# Lecture Notes: Reading a Nanobody Interface, One Mutation at a Time

The target is an antibiotic biosynthesis monooxygenase from Bacillales (the sequence may be one domain of it), and the binder is a nanobody. Residues are numbered sequentially along each chain as shown.

Target sequence: MFVKIYQYRIQPNKEEEYLEIQEKAAAIYAKHIDLKSVHIIYNANHSKWIQITWFKDEESYNRGIKLVNKEIERKKDLWQAFQSVLESRN

Starting binder sequence: QVQLQESGGGLVQPGGSLRLSCAASGSISDILAMGWYRQAPGKQRELVAAIFSEGITLYADSVKGRFTISRDNAKNTVYLQMNSLKPEDTAVYYCTAKDDFFGPDYWGQGTQVTVSS

In silico complex, binder last:
């Protein structure tokens, strides 16, 4: 079992767009990596979204992530959309 | 972990050119994208340019046609060639890297670019 945890601050009124991007990106991950589950939690105390993603194992993740990254590169509009909904750092 | 080191900032006249460099080191296999953000005084950080591992590029509209991002894979170094510089380009420029779509951005310390006569 291999787990990745991601955290984000999302711009006000961009939550629906963020969740649509999550769904599209998770579908790309699931093509290439044995994805067991994705949990998305909003922590109101810190104004952060937390993503907990469960994969079968680290070796299959390390191989599959290369294919994911190549597909993301061909879908640069999705990558750019994700950057546009993130709150500025600091 | 990835460490990023920027260089090449400085003072330049309007209409001039400057080339920024960013060397990546550490756990750098399979980086999805590297790029540049900038932050002017009193403004939010903005994406300037990004380059993916296979060479696809993105540019902010404000810099298209003037700035060119490139990568030297042998040196794990990304360059930003900045031509036809304007006072509005004055900012601290940060190199960034991302190793997967959801992963955290890695950030350099920043390099100052000042465009002034």

Every structure and every outcome below was computed by structure prediction; none was measured.

## Trial 1: D30S/L32H

With D30S/L32H in place, the binder was predicted to underperform the parent, which at this point was the starting design. Both positions lie in CDR1. In the parent, the binder's L32 rested against the target's N69 and I72, while D30 only grazed K66 and N69. The model did not settle on a trustworthy position for the double mutant, so there were no new contacts to compare with the old. The drop therefore has no structural explanation here, and the two mutations cannot be told apart. The parent was unchanged.

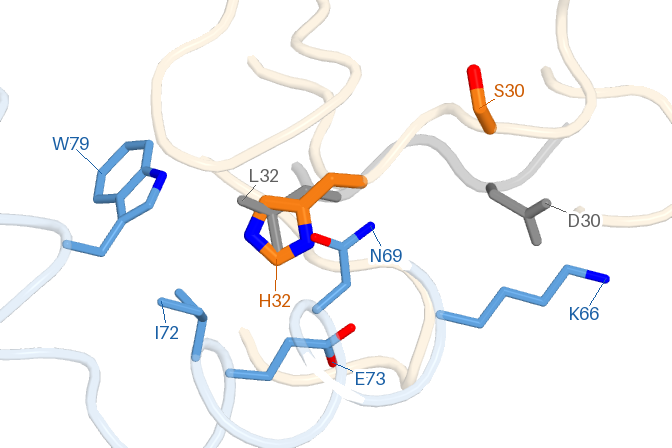
Close-up of D30S and L32H, with the old side chains in gray, the new ones in orange and the target's K66, N69, I72, E73 and W79 in blue. The close-ups each come from a single predicted structure, whose polar contacts are dashed; the discussion ignores those that don't recur across predictions.

## Trial 2: D30G

With the parent as the baseline, D30G was predicted to keep affinity for the target at about the same level. This mutation took the CDR1 aspartate away on its own. D30 had made only glancing contact with the target's K66 and N69. G30 has no side chain to offer, but its backbone hydrogen-bonded to N69. Elsewhere, the binder's D100 gained a salt bridge with the target's K4, while Y37 lost its hydrogen bond to Q83 and A50 lost its contact with W79. A likely reading is that the side chain at position 30 contributed little. The parent stayed as it was.

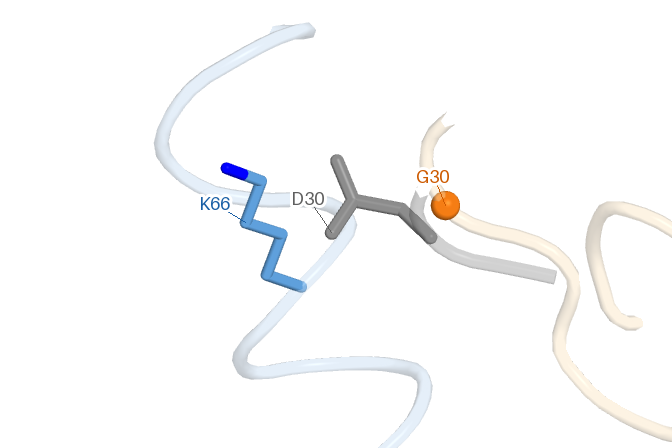
Close-up of D30G, with the target's K66 drawn.

## Trial 3: I56T

As a result of I56T, predicted affinity increased. Position 56 is in CDR2, beside the target's E73. In the parent, I56 lay against E73 and hydrogen-bonded to it through its backbone. T56 kept both contacts, added a side-chain hydrogen bond to E73 and also touched K76. Away from the mutation, the binder's Q44 gained contact with the target's S88, and Y37 lost its hydrogen bond to Q83. The probable reason for the gain is polarity: threonine's hydroxyl can hydrogen-bond to a charged glutamate, and isoleucine's hydrocarbon side chain cannot. I56T was carried forward into the new parent.

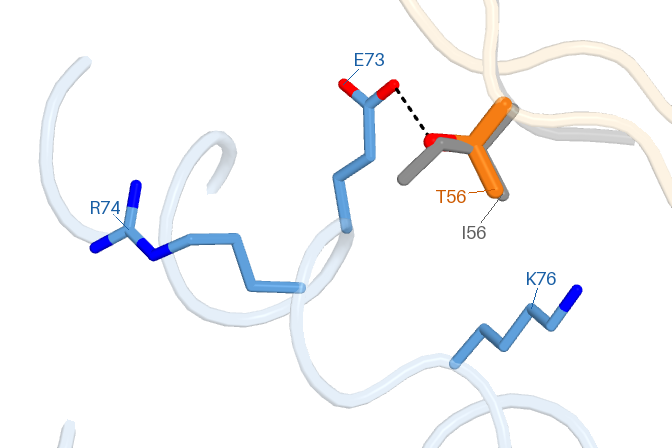
Close-up of I56T, with the target's E73, R74 and K76 drawn.

## Trial 4: F52H/F102R

With F52H/F102R in place, the binder was predicted to underperform the parent. F52, in CDR2, sat against the target's E73, K76 and W79, and H52 kept all three contacts. F102, in CDR3, lay among Y6, Q22, A25, Y29 and Q51. R102 still touched Y6, Y29 and Q51 and gained a side-chain hydrogen bond to Q22, but it no longer touched A25. Elsewhere, E54 lost its backbone hydrogen bond to E73, and T56 gained contacts with W79 and Q80. One inference is that a charged arginine suits this partly greasy site less well than an aromatic ring does. Because the mutations came together, the share of each is unknown. The parent was kept.

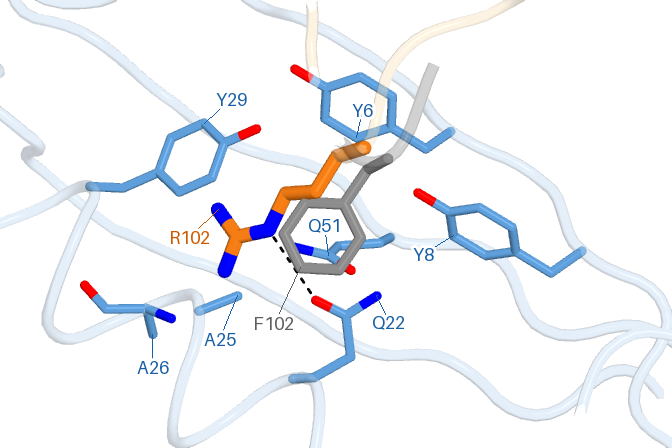
Close-up of F102R, with the target's Y6, Y8, Q22, A25, A26, Y29 and Q51 drawn.

## Trial 5: L32N/D100E

With the parent as the baseline, L32N/D100E was predicted to raise affinity for the target by a large margin. In CDR1, L32 had rested on the target's N69 and I72. N32 kept N69, gave up I72 and formed a side-chain hydrogen bond to W79. In CDR3, D100 had hydrogen-bonded to Y6, Y29 and Y61 and touched I65. E100 held all of these, added contact with Y6 and formed a salt bridge with K4. Elsewhere, the binder's E54 formed a salt bridge with K70, and Y37 regained its bond to Q83.

Glutamate is one carbon longer than aspartate, which probably helped it reach K4 while keeping the tyrosines. How much N32 contributed was not isolated. Both mutations joined the parent.

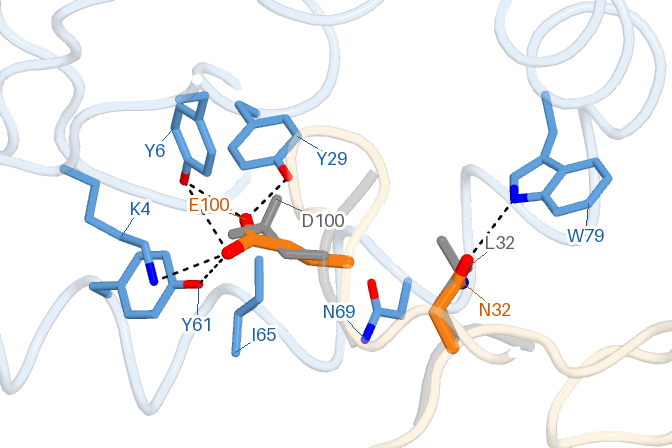
Close-up of L32N and D100E, with the target's K4, Y6, Y29, Y61, I65, N69 and W79 drawn.

## Trial 6: E54K/G103S

As a result of E54K/G103S, predicted affinity increased. E54, in CDR2, made a salt bridge with the target's K70, yet it also sat close to E73, which carries the same negative charge. K54 gave up the salt bridge but still lay against K70, made new side-chain contact with E73 and kept the backbone hydrogen bond to E73. In CDR3, G103 and S103 alike only skimmed Y6. The binder's E100 also gained contact with Y29. Relief of the repulsion between two acids may explain the gain, though the pair was not separated. Both mutations were carried forward.

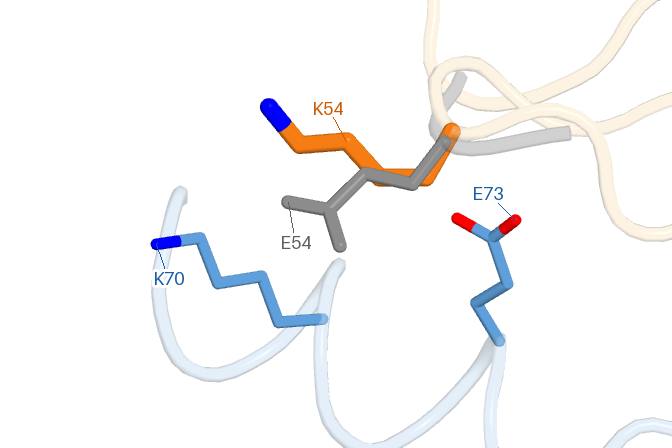
Close-up of E54K, with the target's K70 and E73 drawn.

## Trial 7: F102P

With F102P in place, the binder was predicted to underperform the parent by a wide margin. F102, in CDR3, nestled among the target's Y6, Q22, A25, A26, Y29 and Q51, and its backbone hydrogen-bonded to Y8 and Y29. P102 touched only A25 and F82, and its backbone bonded to Q51 instead. The disturbance spread: the binder's T57 and D99 lost their backbone hydrogen bonds to K76 and N69, and E100 lost contact with Y29. The likely reason is the loss of a large aromatic side chain that proline's small ring could not replace. The parent stayed in place.

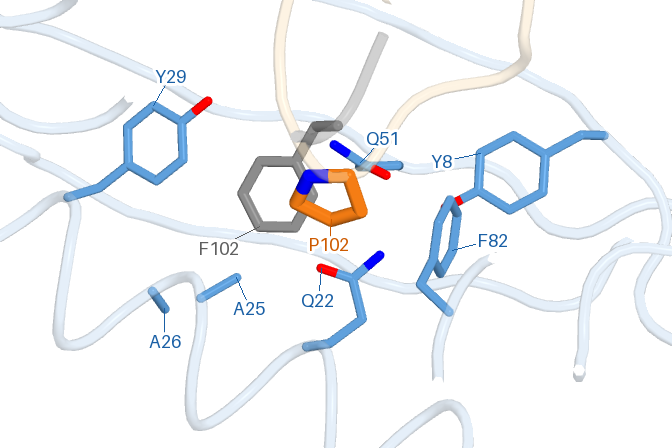
Close-up of F102P, with the target's Y8, Q22, A25, A26, Y29, Q51 and F82 drawn.

## Trial 8: N32R

With the parent as the baseline, N32R was predicted to lower affinity for the target. In CDR1, N32 rested on the target's N69, whereas R32 moved to I65. Some contacts appeared elsewhere: the binder's S53 hydrogen-bonded to N69, D99 to Y6, and F101 touched V68. Against these, G55 and T56 lost their backbone hydrogen bonds to E73, and A33 lost its contact with W79. Arginine is much larger than asparagine and carries a charge, so it may have disturbed neighboring contacts that the smaller residue allowed. The mutation was not adopted.

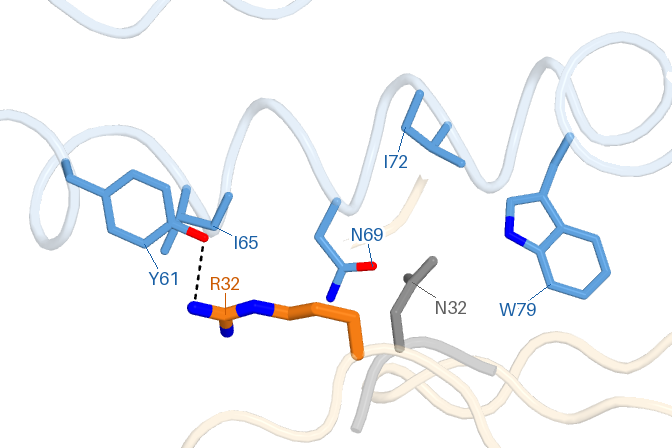
Close-up of N32R, with the target's Y61, I65, N69, I72 and W79 drawn.

## Trial 9: E100P

As a result of E100P, predicted affinity decreased sharply. E100, in CDR3, was among the busiest residues in the parent. It made a salt bridge with the target's K4, hydrogen-bonded to Y6, Y29 and Y61, and lay against Y6, Y29 and I65. No reliable placement emerged for the proline variant, so its contacts cannot be described. Even so, proline has neither a charge to pair with K4 nor a polar side chain to bond with the tyrosines, which is a probable cause of the fall. The parent was retained.

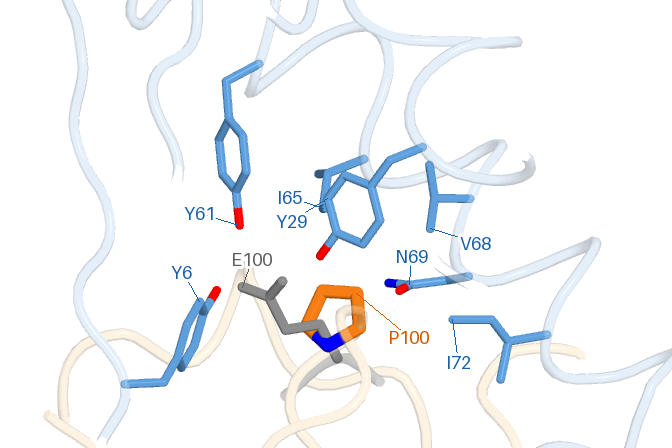
Close-up of E100P, with the target's Y6, Y29, Y61, I65, V68, N69 and I72 drawn.

## Trial 10: L58F

With L58F in place, the binder was predicted to fall far short of the parent. L58, toward the end of CDR2, sat against the target's K76, W79 and Q80. F58 kept only Q80. In CDR3, the binder's E100 also lost its contact with Y29. Both side chains are greasy, so size is the more likely issue: the bulkier phenylalanine apparently could not settle into the space that leucine had filled. The parent did not change.

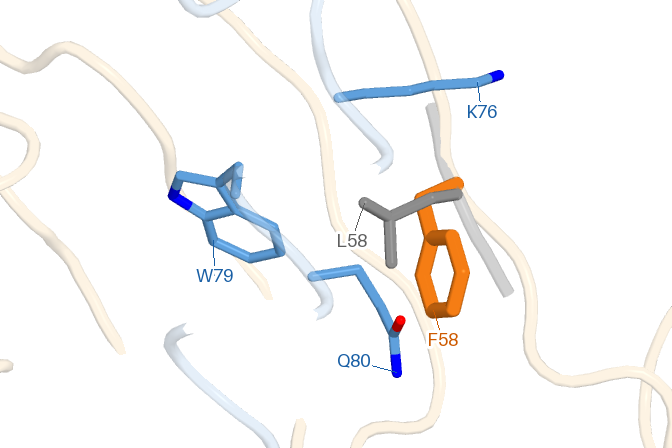
Close-up of L58F, with the target's K76, W79 and Q80 drawn.

## Trial 11: F52M/T57D

With the parent as the baseline, F52M/T57D was predicted to lower affinity for the target greatly. Both positions are in CDR2. F52 had covered the target's E73, K76 and W79, and M52 lost K76. D57 kept the backbone hydrogen bond to K76 that T57 had made. Farther away, the binder's N32 lost contact with N69, Y37 lost its hydrogen bond to Q83, and K54 lost its backbone bond to E73. New contacts to S88, from Y37 and R45, did not offset this in the prediction. Replacing an aromatic ring with a flexible chain may have hurt, but T57D could equally be responsible. The parent was kept.

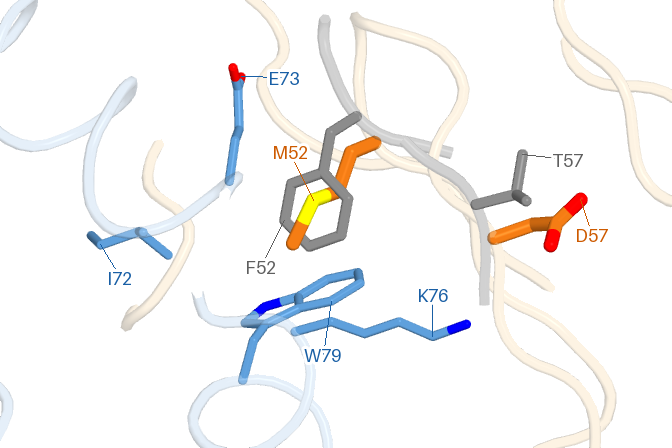
Close-up of F52M and T57D, with the target's I72, E73, K76 and W79 drawn.

## Trial 12: N32Q/F101N

As a result of N32Q/F101N, predicted affinity decreased by a large amount. In CDR1, N32 touched the target's N69. In CDR3, F101 was buried among I21, A25, Y29, I72, L78, W79 and F82, with a backbone hydrogen bond to Y29. The model gave no dependable pose for the double mutant, so its new contacts are unknown. Asparagine is small and polar, and it probably makes a poor substitute for phenylalanine in such greasy surroundings. That remains an inference, since N32Q was present too. Neither mutation was carried forward.

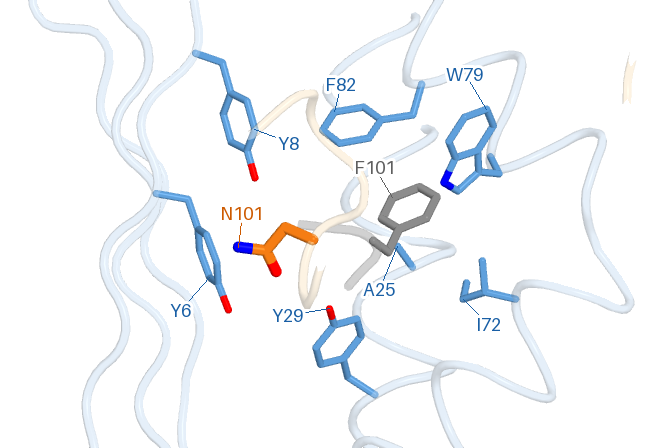
Close-up of F101N, laid onto the earlier design's pose, with the target's Y6, Y8, A25, Y29, I72, W79 and F82 drawn.

## Trial 13: K54S/F102M

With K54S/F102M in place, the binder was predicted to do far worse than the parent. In CDR2, K54 had lain along the target's K70 and E73, with a backbone hydrogen bond to E73. S54 was left with a side-chain hydrogen bond to E73. In CDR3, M102 kept Y6, A25, A26 and Y29 and both backbone bonds, to Y8 and Y29, but lost Q22 and Q51. The binder's G55 and T56 also lost their backbone hydrogen bonds to E73. Serine is too short to replace lysine's contacts, and methionine lacks an aromatic ring. Either change could have contributed. The parent remained.

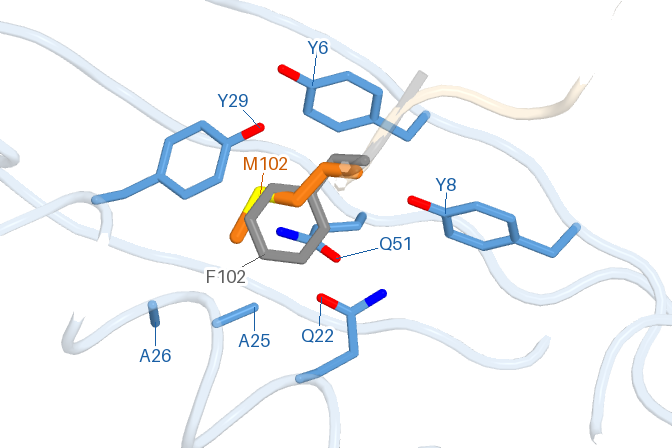
Close-up of F102M, with the target's Y6, Y8, Q22, A25, A26, Y29 and Q51 drawn.

## Trial 14: T56L/L58I

With the parent as the baseline, T56L/L58I was predicted to lower affinity for the target by a large margin. Both mutations are in CDR2. L56 kept the backbone hydrogen bond to the target's E73 and gained contact with K76, but the side-chain hydrogen bond to E73 was gone. I58 touched the same residues as L58 had: K76, W79 and Q80. Elsewhere, the binder's G55 lost its backbone bond to E73, and both E100 and F101 lost contact with Y29. Leucine cannot form the polar bond that threonine made, which may account for part of the loss. The effect of L58I alone is not known. The parent stood.

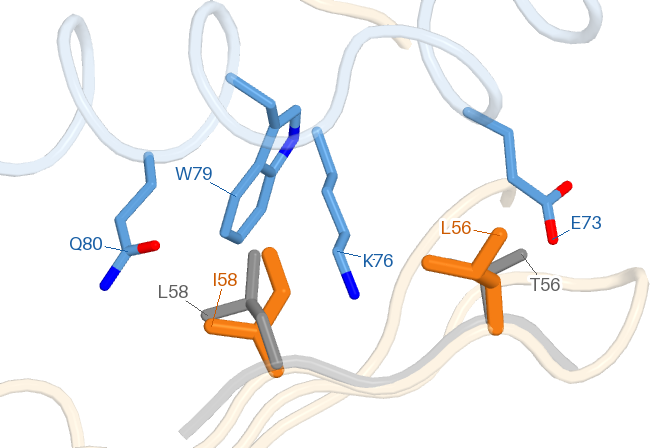
Close-up of T56L and L58I, with the target's E73, K76, W79 and Q80 drawn.

## Trial 15: A33P/F102L

As a result of A33P/F102L, predicted affinity decreased. In CDR1, P33 rested on the target's W79 just as A33 had. In CDR3, L102 kept Y6 and Y29 and the backbone hydrogen bonds to Y8 and Y29, but lost Q22, A25, A26 and Q51. The binder's D30 and N32 gained hydrogen bonds to N69 and E73, while G55 lost its backbone bond to E73. Leucine is greasy but smaller than phenylalanine and not aromatic, so it probably covered less of the site. A33P may also have played a part. The parent was unchanged.

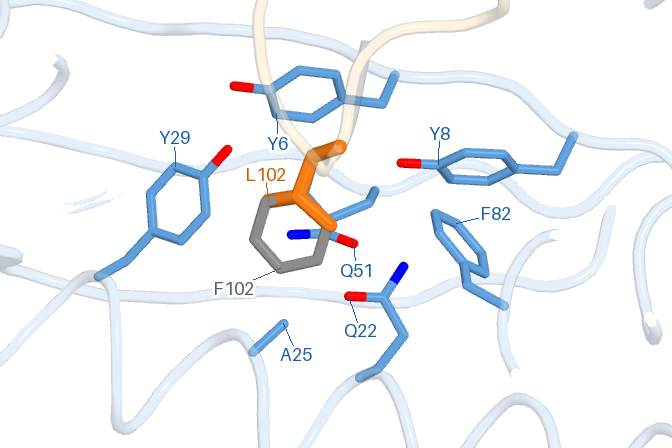
Close-up of F102L, with the target's Y6, Y8, Q22, A25, Y29, Q51 and F82 drawn.

## Trial 16: T56I/E100D

With T56I/E100D in place, the binder was predicted to underperform the parent badly. In CDR2, I56 kept its backbone hydrogen bond to the target's E73 but lost the side-chain one. In CDR3, D100 held on to Y61 and I65, while the salt bridge with K4 and the hydrogen bonds to Y6 and Y29 disappeared. The binder's F102 also lost its backbone bond to Y29. The shorter acid probably could not reach everything that glutamate had reached. This pair alone does not show how the loss divides. The parent was kept.

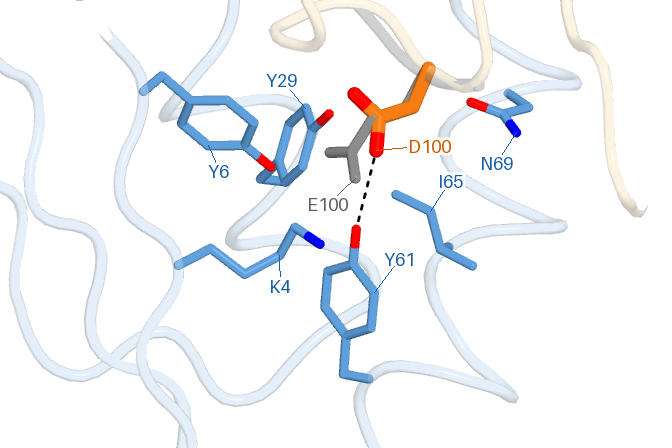
Close-up of E100D, with the target's K4, Y6, Y29, Y61, I65 and N69 drawn.

## Trial 17: T56I

With the parent as the baseline, T56I was predicted to lower affinity for the target. This was the CDR2 half of the previous pair, tested by itself. I56 still lay against the target's E73, but both hydrogen bonds to E73, from side chain and backbone, were missing. The binder's Q44 gained a hydrogen bond to S88. Isoleucine has no polar group for E73, a plausible reason for the loss. The predicted drop was plain rather than large, which suggests that E100D added to the damage in the pair. The parent held its place.

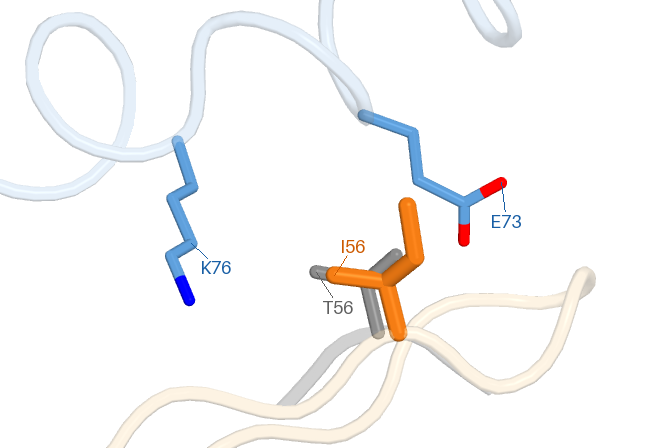
Close-up of T56I, with the target's E73 and K76 drawn.

## Trial 18: F52M/P104M

As a result of F52M/P104M, predicted affinity decreased heavily. In CDR2, M52 touched the target's I72, E73 and W79, gaining I72 but losing K76. In CDR3, P104 had made no steady contact with the target, and M104 merely brushed Q7. The binder's K98 and D105 both lost hydrogen bonds to Q83, and E100 lost contact with Y29. Loss of the aromatic ring at position 52 is again a possible cause, but P104M may have disturbed CDR3, and the two were not separated. The parent was retained.

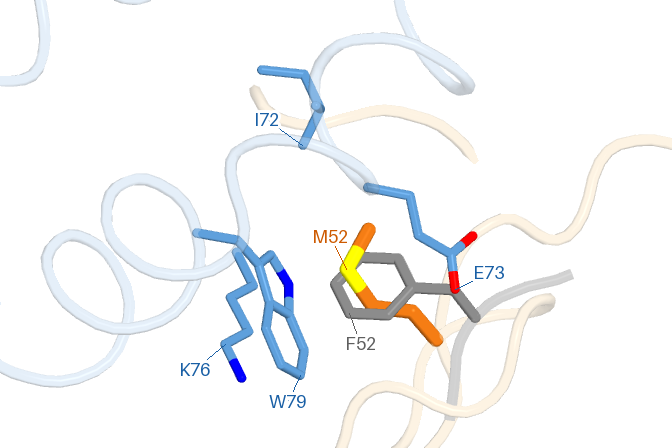
Close-up of F52M, with the target's I72, E73, K76 and W79 drawn.

## Trial 19: D30N/K54Y

With D30N/K54Y in place, the binder was predicted to roughly match the parent. In CDR1, N30 grazed the target's K66 and N69 just as D30 had. In CDR2, Y54 lay against K70 and E73 and kept the backbone hydrogen bond to E73, as K54 had. The unchanged contacts fit the unchanged outcome. Tyrosine, though uncharged, is apparently large enough to cover the same two residues. The parent was not replaced.

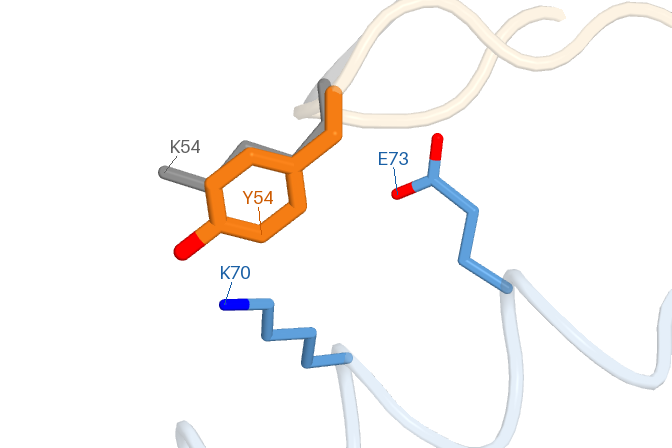
Close-up of K54Y, with the target's K70 and E73 drawn.

## The Best Design

The best design overall was the one that emerged from Trial 6. It carries L32N, E54K, I56T, D100E and G103S, and it was predicted to bind far better than the starting design.

Final binder sequence: QVQLQESGGGLVQPGGSLRLSCAASGSISDINAMGWYRQAPGKQRELVAAIFSKGTTLYADSVKGRFTISRDNAKNTVYLQMNSLKPEDTAVYYCTAKDEFFSPDYWGQGTQVTVSS

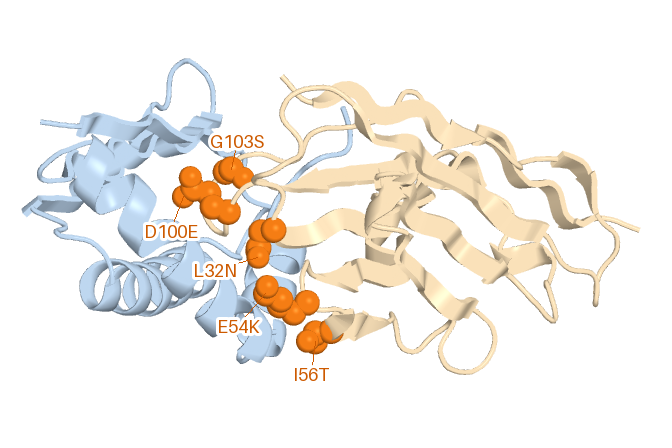
The whole final complex, with the target in pale blue, the binder in pale orange and the side chains that differ from the start shown as orange spheres.

## What This Target Wants from a Binder

The predictions favor a CDR3 that combines two greasy aromatics with one well-placed acid. At position 102, phenylalanine beat every alternative: proline lost heavily alone, and arginine, methionine and leucine each lost as part of a pair. Phenylalanine at 101 fills the greasy pocket around the target's I21, I72, W79 and F82, although its only replacement, asparagine, was tested alongside another change. At 100, glutamate is favored because it can pair with K4 and bond to Y6, Y29 and Y61. Proline there did great predicted harm, and aspartate was the weaker choice in both pairs that compared the two acids.

CDR2 should meet the target's E73 with polarity and its W79 with grease. Threonine at 56 is the best-supported choice, since exchanges with isoleucine, made alone in both directions, favored it. At 58, leucine fits where phenylalanine was too large; isoleucine lost only in a pair, so its own effect is open. Phenylalanine at 52 is favored over histidine and methionine, again from pairs only. Position 54 seems to want a side chain long enough to cover K70 and E73: lysine and tyrosine did about equally well, while serine was part of a losing pair. An acid there sits uncomfortably near E73.

In CDR1, asparagine at 32 is a reasonable choice. Arginine was worse alone, while the evidence on leucine, histidine and glutamine is tied up with other mutations. Position 30 looks tolerant, as glycine alone changed little.

The changes to avoid, as the predictions have it, are proline at 100 or 102, loss of the aromatic rings in CDR3, extra bulk at 58, and a purely greasy side chain at 56.